Editing a nanobody against a molybdopterin oxidoreductase

The target, a molybdopterin oxidoreductase from Eubacteriales (possibly just one domain of it), has this sequence: MKELICIVCPKGCHLKVDEENGCAVTGNGCPRGAEYGKNELLHPTRVLTSTVKVAGGLHRRLPVKTSAPIPKGMLFEAVRLLDEVRLEAPVKAGQVVVPNVLGTGADIVATRSMEKAR

The starting nanobody has this sequence: QVQLVESGGGLVQAGGSLRLSCAASRSIDLVVRMGWYRQAPGKQRELVADIYLFGTTNYADSVKGRFTIARDNAKNTAYLQMNSLKPEDTAVYYCNAQTVGYKNEDLWGQGTQVTVSS

Co-folded model of the target and the binder:
Amino acid sequence: MKELICIVCPKGCHLKVDEENGCAVTGNGCPRGAEYGKNELLHPTRVLTSTVKVAGGLHRRLPVKTSAPIPKGMLFEAVRLLDEVRLEAPVKAGQVVVPNVLGTGADIVATRSMEKAR
Amino acid sequence: QVQLVESGGGLVQAGGSLRLSCAASRSIDLVVRMGWYRQAPGKQRELVADIYLFGTTNYADSVKGRFTIARDNAKNTAYLQMNSLKPEDTAVYYCNAQTVGYKNEDLWGQGTQVTVSS
């Protein structure tokens, strides 16, 4: 039996997931909580938000995110990889910074544009 | 400008082993991913294995447990250890490197033949 907190809504239901019985979920206040609890144990994923360094821009760092959720166990390595990335201005919002990050099928994309500094 | 140099291919009997190497010829933007693809006659090129800067790996199902990919970041070199080779592994193996930074690039080697006889 695993215990976790549902993050689907502000209610924060205290879920119990029985991994020995098909990941059956109890403690959920709605059907989405049951789905969340099962998926969290089987295939935990998260959207990652972070920043990367930018040369020649108005600011030194640019906000980025994953284009889709990636496996939770990969978040730390993704952040380490992003610390090594160096872009050069200009950057357009939506620009692919790292394609297919860590083989996940998701890209790291810029969430804001950045113009060249004068 | 940047060249990928593959080595280690050849002819081997089924059940045998080979080790492929791929080295980038000079410094380049950050090499976030190195790996191998293979293409047998009449087939589409397929991913065999790749490895990311800090060690995340992905393998084709057909090679899991038999092939191991590693990289030496100081040398910008990747290695593919291929054990328990089967005739189905016969193909041209292409090194691939993905860079990010000033310009995202997808670089390819010339290919090395691996032939597994029964």
């Amino acid at each position: 039996m695993k215990e976790l907190i549902c993050i689907v809504c502000p209610k924060g239901c205290h879920l119990k997931v029985d991994e020995e019985n098909g990941c059956a979920v109890t403690g959920n206040g709605c059907p989405r909580g049951a789905e969340y609890g099962k998926n969290e144990l089987l295939h935990p994923t998260r959207v990652l938000t972070s920043t990367v360094k930018v040369a020649g821009g108005l600011h030194r760092r640019l906000p980025v995110k994953t284009s889709a959720p990636i496996p939770k166990g990969m978040l730390f390595e993704a952040v380490r990889l992003l610390d090594e990335v160096r872009l050069e201005a200009p950057v357009k919002a939506g620009q692919v910074v790292v394609p297919n990050v860590l083989g996940t099928g998701a890209d790291i994309v810029a969430t804001r544009s950045m113009e060249k500094a004068r | 400008q940047v060249q990928l140099v593959e080595s280690g291919g050849g002819l081997v009997q089924a059940g045998g082993s080979l080790r492929l190497s791929c080295a980038a010829s000079r410094s380049i933007d950050l090499v976030v991913r190195m790996g191998w693809y293979r293409q047998a006659p009449g087939k589409q090129r397929e991913l065999v294995a790749d490895i990311y800067l800090f060690g995340t790996t992905n393998y084709a199902d057909s090679v899991k447990g038999r092939f191991t990919i590693a990289r030496d970041n100081a040398k910008n070199t990747a290695y593919l250890q291929m054990n328990s080779l089967k005739p189905e592994d016969t193909a041209v193996y292409y090194c691939n490197a993905q860079t990010v930074g000033y310009k995202n690039e997808d670089l390819w080697g010339q290919g090395t033949q691996v032939t597994v006889s029964s």

Residues are numbered sequentially along each chain, not by an antibody scheme. The site on the target spans a helical face (Met74, Glu77, Arg80, Leu81, Glu84), the adjoining stretch from Val85 to Glu88, and a loop from Val96 to Gly103. The binder's CDR1 and CDR2 meet mainly the helical face, while CDR3 reaches the loop and Glu88. All structures and binding outcomes here are computed, not measured. Each mutant is compared with the template, the best design up to that point.

The binder's Val100, in CDR3, rests against the target's Val98. How would V100W change the interaction with the target? It is predicted to weaken it greatly. The mutant cannot be placed on the target with confidence, so there are no new contacts to read. Tryptophan is far larger than valine and probably does not fit beside this loop.

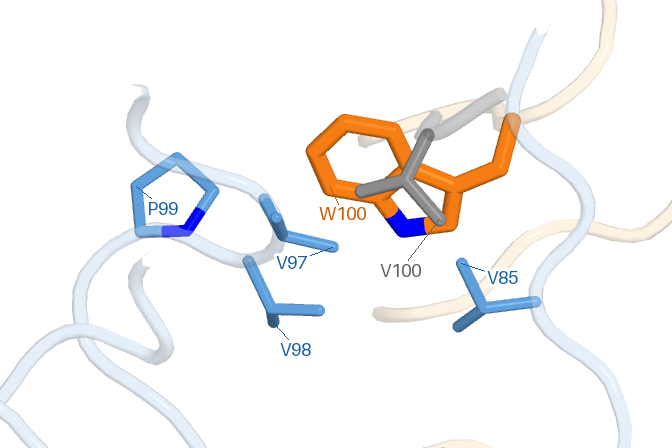
V100W laid onto the template's pose near the target's Val85, Val97, Val98 and Pro99, with the old side chain gray, the new one orange and target residues blue. Each close-up shows one of several predicted models, with close polar atoms joined by dashes; some don't hold up in repeat predictions, and the text doesn't count them.

Next along CDR3, Gly101 only grazes the target's Arg86 and Leu87. Does the binder bind the target better with G101L? No, the prediction is much worse, and no reliable complex emerges. Glycine can adopt backbone angles that other residues resist, so it may be shaping the loop despite touching so little.

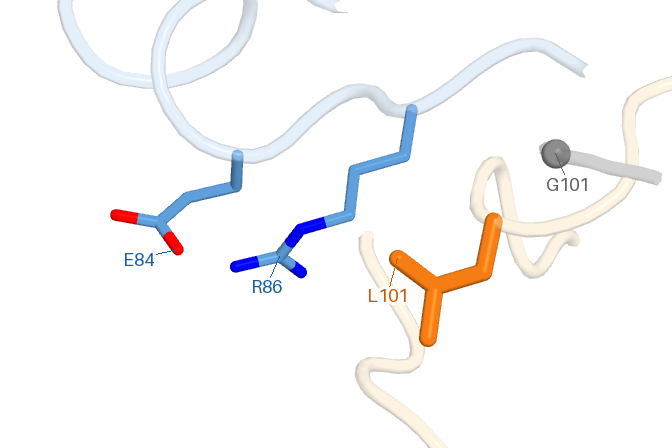
G101L beside the target's Glu84 and Arg86.

The binder's Thr56, in CDR2, hydrogen-bonds to the target's Glu77, with its backbone taking part too. Its Gln98, in CDR3, lies against the target's Pro99 and hydrogen-bonds to that residue's backbone. Does T56S + Q98E cost us anything in binding? Yes, much of the predicted binding is lost, and the binder's position becomes uncertain. Serine keeps the hydroxyl, whereas glutamate lacks the amide group that can donate to a backbone carbonyl. That makes Q98E a plausible cause, but the two effects cannot be separated.

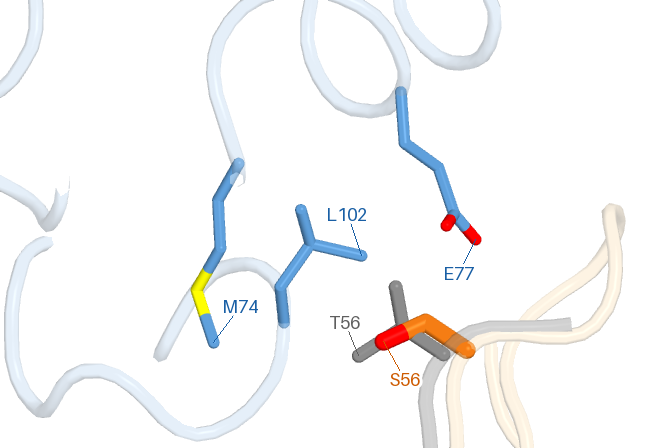
T56S with the target's Met74, Glu77 and Leu102.

The binder's Tyr102, in CDR3, leans on the target's Glu88. What happens to binding when the binder carries Y102K? Predicted binding improves. Lysine keeps the contact with Glu88, although the binder's Gln98 loses its hydrogen bond to the target's Pro99. No salt bridge appears in this mutant, but a positive charge near a glutamate is a likely source of the gain. Y102K joins the template.

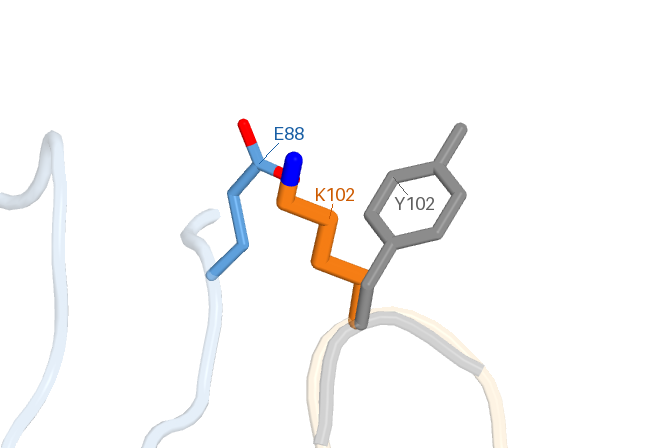
Y102K next to the target's Glu88.

The binder's Phe54, in CDR2, lies across the target's helix, touching Glu77, Arg80, Leu81 and Glu84. How would F54I change the interaction? It is expected to weaken it sharply, and the model settles on no dependable arrangement. Isoleucine is also hydrophobic, so the loss suggests that shape matters: a flat ring can cover the target's leucine and the carbon stems of its charged neighbors in a way a shorter, branched chain cannot.

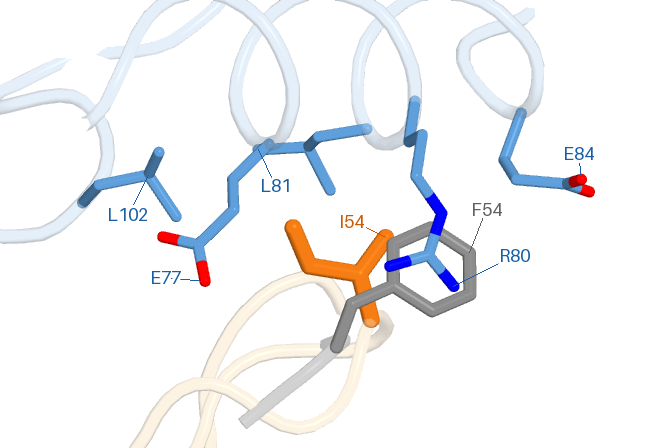
F54I among the target's Glu77, Arg80, Leu81, Glu84 and Leu102.

The binder's Tyr52, also in CDR2, hydrogen-bonds to the backbone of the target's Asn100 and Gly103 and sits against Val101, Leu102 and Gly103. Phe54 still covers the helix. Does the binder do better with Y52D + F54L? No, it is predicted to bind far worse, with no trustworthy pose. Two rings go at once, and a negative charge arrives near the target's Glu77. Either edit could be responsible.

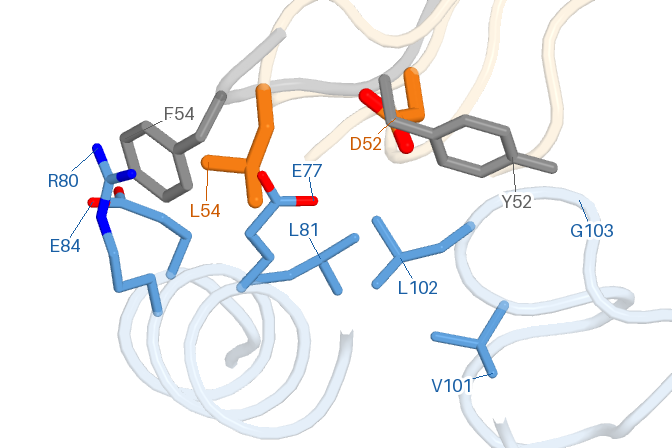
Y52D + F54L with the target's helix from Glu77 to Glu84 and its Val101, Leu102 and Gly103.

The template therefore still has Tyr52, bonded to the backbone of the target's loop and touching Val101 to Gly103. Does Y52Q cost us anything? No, it brings a large predicted gain. Gln52 touches only the target's Leu102. The binder's Phe54 leaves the target's Glu77, and Gly55 and Thr56 lose their backbone hydrogen bonds to it, while the binder's Asn104 gains contact with the target's Pro99. These contacts do not explain the gain, though a slimmer, neutral side chain may let the binder settle more comfortably. Y52Q is carried forward.

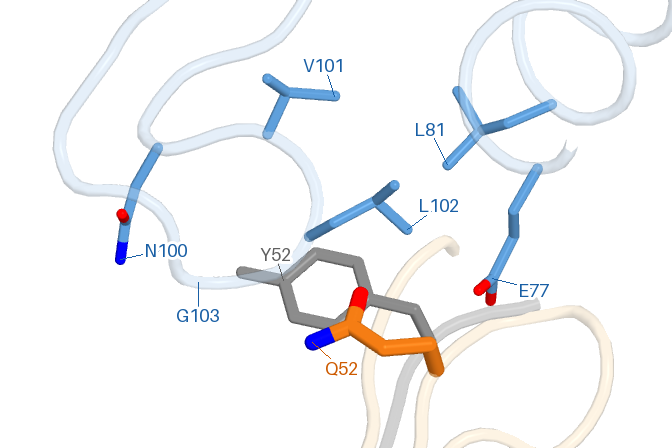
Y52Q with the target's Glu77, Leu81 and Asn100 to Gly103.

The binder's Leu30, in CDR1, touches the target's Glu84 and Val85, and Phe54 now touches Arg80, Leu81 and Glu84. What happens with L30V + F54P? Computed binding deteriorates badly, and the complex is too uncertain to describe. Valine has less reach than leucine, and proline both removes the ring and constrains the CDR2 backbone. Losing the ring could be enough, so this says little about Val30.

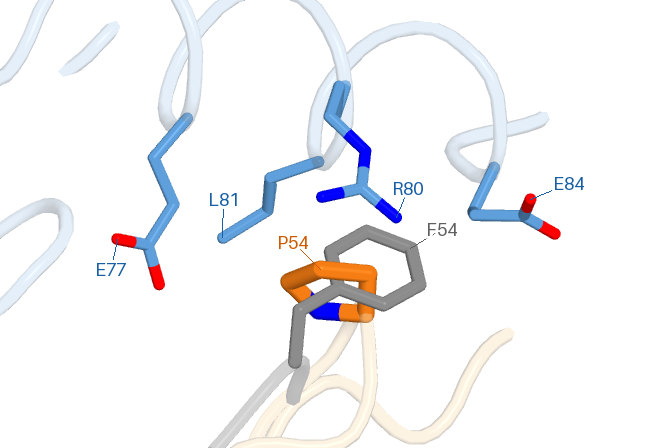
F54P facing the target's Glu77, Arg80, Leu81 and Glu84.

The binder's Ile28, in CDR1, makes no lasting contact with the target, while Thr56 retains a hydrogen bond to the target's Glu77. How would I28T + T56R change the interaction? It is predicted to strengthen it. Arg56 forms a salt bridge with Glu77 and lies along both that residue and the target's Met74, while Thr28 stays off the interface. Contact with the target's Pro99 passes from the binder's Asn104 to its Gln98. The salt bridge is an attractive explanation, but neither edit is tested alone. Both enter the template.

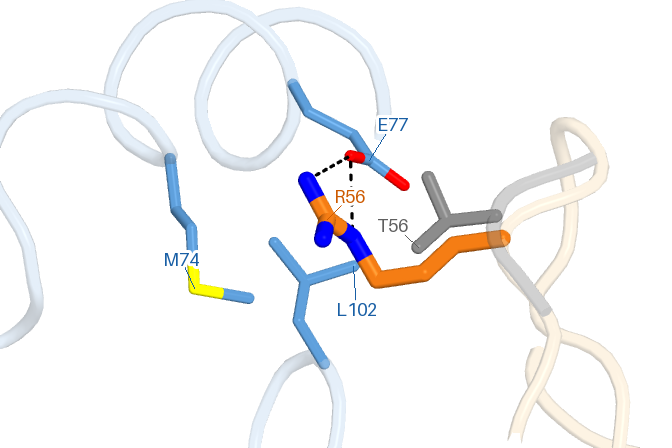
T56R with the target's Met74, Glu77 and Leu102.

In this template, the binder's Gly101 still just brushes the target's Arg86 and Leu87. Does the binder bind better with G101K? No, the model has it binding worse. Lys101 makes only faint contact with Leu87. Elsewhere, the binder's Gln98 regains its hydrogen bond to the backbone of the target's Pro99, and the binder's Asn104 touches that proline again. The contacts offer no clear cause, but losing glycine's flexibility would fit both this mutant and G101L.

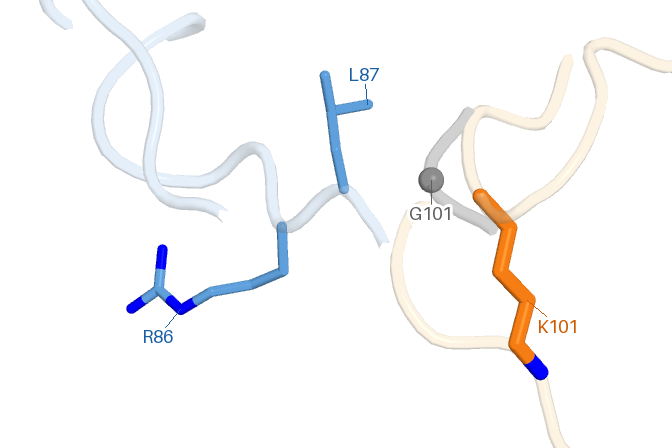
G101K near the target's Arg86 and Leu87.

The binder's Val100 remains against the target's Val98. Does V100M cost us anything? Yes, the predicted loss is large. Met100 touches both Val98 and Pro99 of the target. The binder's Gln98 trades its packing against Pro99 for a hydrogen bond, its Asn104 reaches Pro99, and its Leu53 reaches the target's Leu81. Added contacts evidently need not mean a better fit. Together with V100W, this suggests a spot suited to a compact side chain.

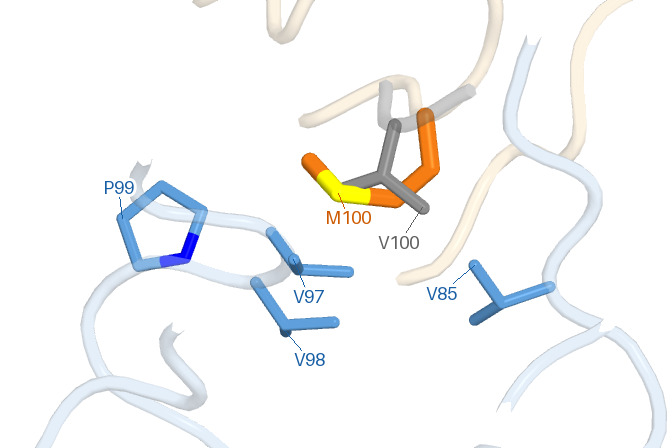
V100M with the target's Val85, Val97, Val98 and Pro99.

The binder's Phe54 now rests on the target's Arg80 and Leu81, while Arg56 touches Met74 and pairs with Glu77. What happens with F54V + R56N? Predicted binding falls steeply. Val54 touches the target's Glu77 and Leu102 instead, Asn56 hydrogen-bonds to the backbone of Leu102, and the binder's Val32 loses the target's Leu81. Uncovering Leu81 and breaking the salt bridge probably both hurt, in shares we cannot tell.

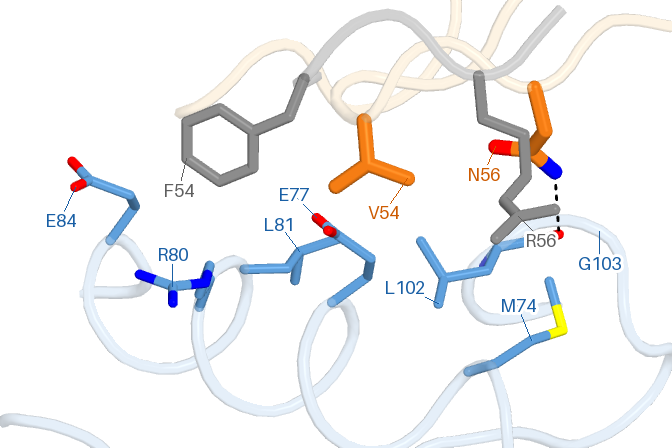
F54V + R56N with the target's Met74, Glu77, Arg80, Leu81 and Leu102.

The template keeps Phe54 against the target's Arg80 and Leu81. How would F54E change the interaction? It is predicted to weaken it severely, leaving no credible placement. A glutamate might in principle pair with Arg80, but it would also put a charge over Leu81, between the target's Glu77 and Glu84. As with isoleucine, the missing ring is a likely part of the loss.

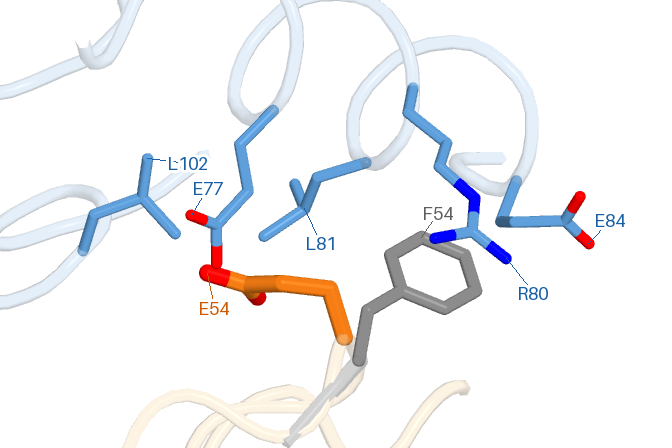
F54E laid onto the template's pose by the target's Glu77, Arg80, Leu81 and Glu84.

The binder's Leu30 sits against the target's Glu84 and Val85. Does the binder bind better with L30F? No, it is expected to bind worse. Phe30 keeps Glu84 but loses Val85, and the binder's Gln98 no longer rests on the target's Pro99. The rigid ring probably cannot tuck in beside Val85 as leucine does.

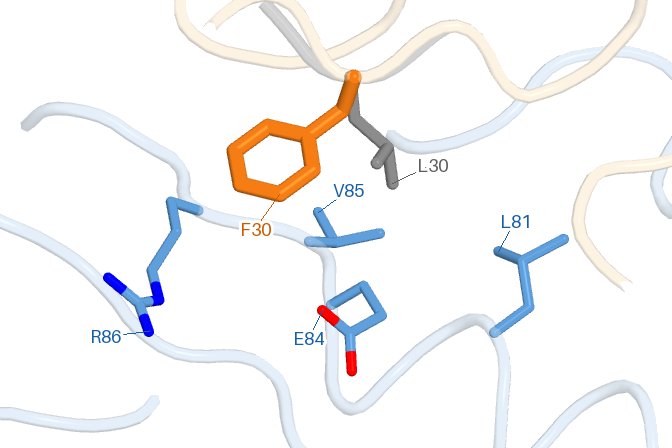
L30F with the target's Leu81, Glu84, Val85 and Arg86.

The binder's Phe54 covers the target's Arg80 and Leu81, and its Gly101 skims Arg86 and Leu87. Does F54D + G101W cost us anything? Yes, a great deal of predicted binding goes, and the pose is unresolved. Aspartate brings a charge to the helix and tryptophan brings bulk to CDR3. Both positions have already resisted single edits, so either could account for the result.

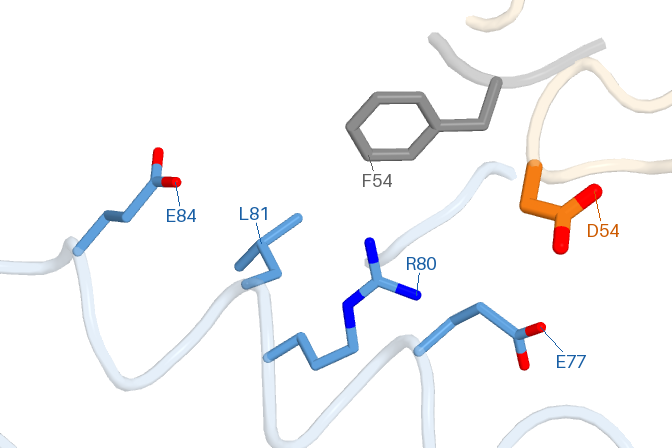
F54D by the target's Glu77, Arg80, Leu81 and Glu84.

The binder's Gly101 has no side chain to offer the target's nearby Arg86 and Leu87. What happens with G101Q? Modelled binding deteriorates. Gln101 does lie against Arg86 and hydrogen-bond to its backbone. Around the target's Pro99, the binder's Gln98 swaps packing for a hydrogen bond and its Asn104 makes contact. The new bonds apparently do not repay the loss of glycine.

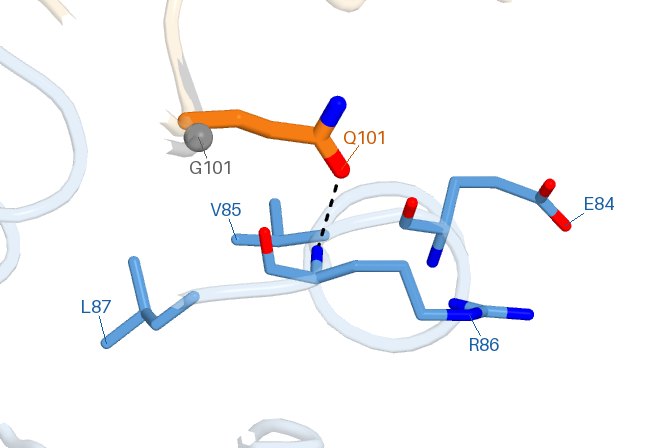
G101Q with the target's Glu84, Val85, Arg86 and Leu87.

The binder's Gly101 thus stays in light contact with the target's Arg86 and Leu87. How would G101D change the interaction? It is predicted to weaken it. Asp101 hardly touches either residue and forms no salt bridge with the arginine. The binder's Gln98 again hydrogen-bonds to the target's Pro99, and its Asn104 touches it. Hydrophobic, positive, neutral polar and negative replacements all fare worse, which points to a need for glycine itself.

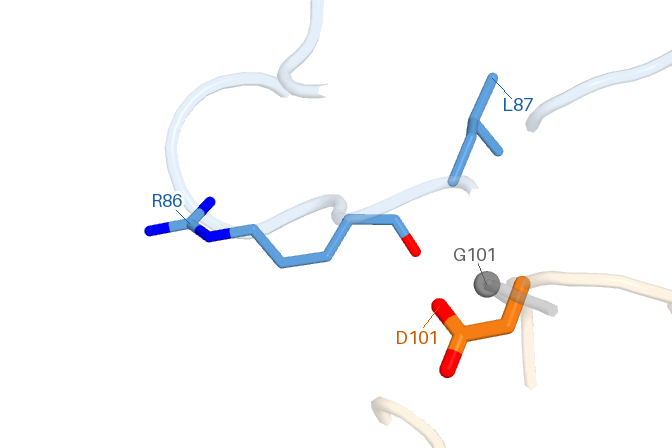
G101D near the target's Arg86 and Leu87.

The best design overall carries I28T + Y52Q + T56R + Y102K. It is predicted to bind far better than the start, with a confidently modelled interface in which the binder's Lys102 now forms a salt bridge with the target's Glu88. Its sequence is: QVQLVESGGGLVQAGGSLRLSCAASRSTDLVVRMGWYRQAPGKQRELVADIQLFGRTNYADSVKGRFTIARDNAKNTAYLQMNSLKPEDTAVYYCNAQTVGKKNEDLWGQGTQVTVSS

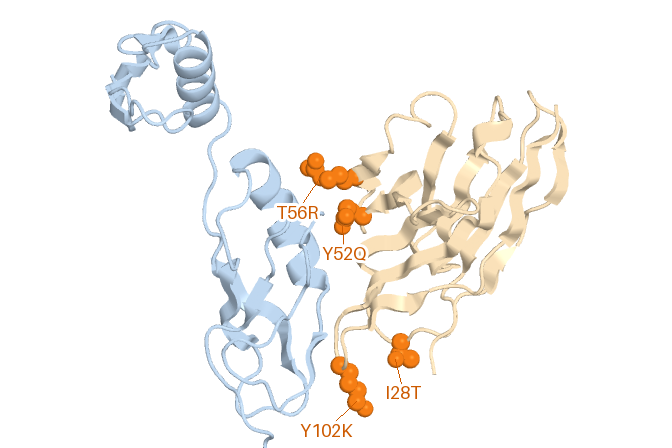
The whole final complex, with the target pale blue, the binder pale orange and the side chains that differ from the start as orange spheres.

Against this target, the predictions favor a hydrophobic center flanked by positive charges. The binder's Phe54 covers the target's Arg80 and Leu81, with Val32 also on Leu81, Leu53 on Glu84, and Leu30 on Glu84 and Val85. On the flanks, they favor the binder's Lys102 opposite the target's Glu88 and Arg56 opposite Glu77, though Arg56 is only seen together with Thr28. At binder position 52, slim, neutral glutamine is preferred to tyrosine beside the target's Leu102. In CDR3, they favor compact Val100 against the target's Val98 and glycine at 101, with the binder's Gln98 and Asn104 meeting the target's Pro99 and the backbone of Val96. The edits they disfavor are replacing the ring at binder position 54, putting a ring at 30, enlarging 100, and adding a side chain at 101.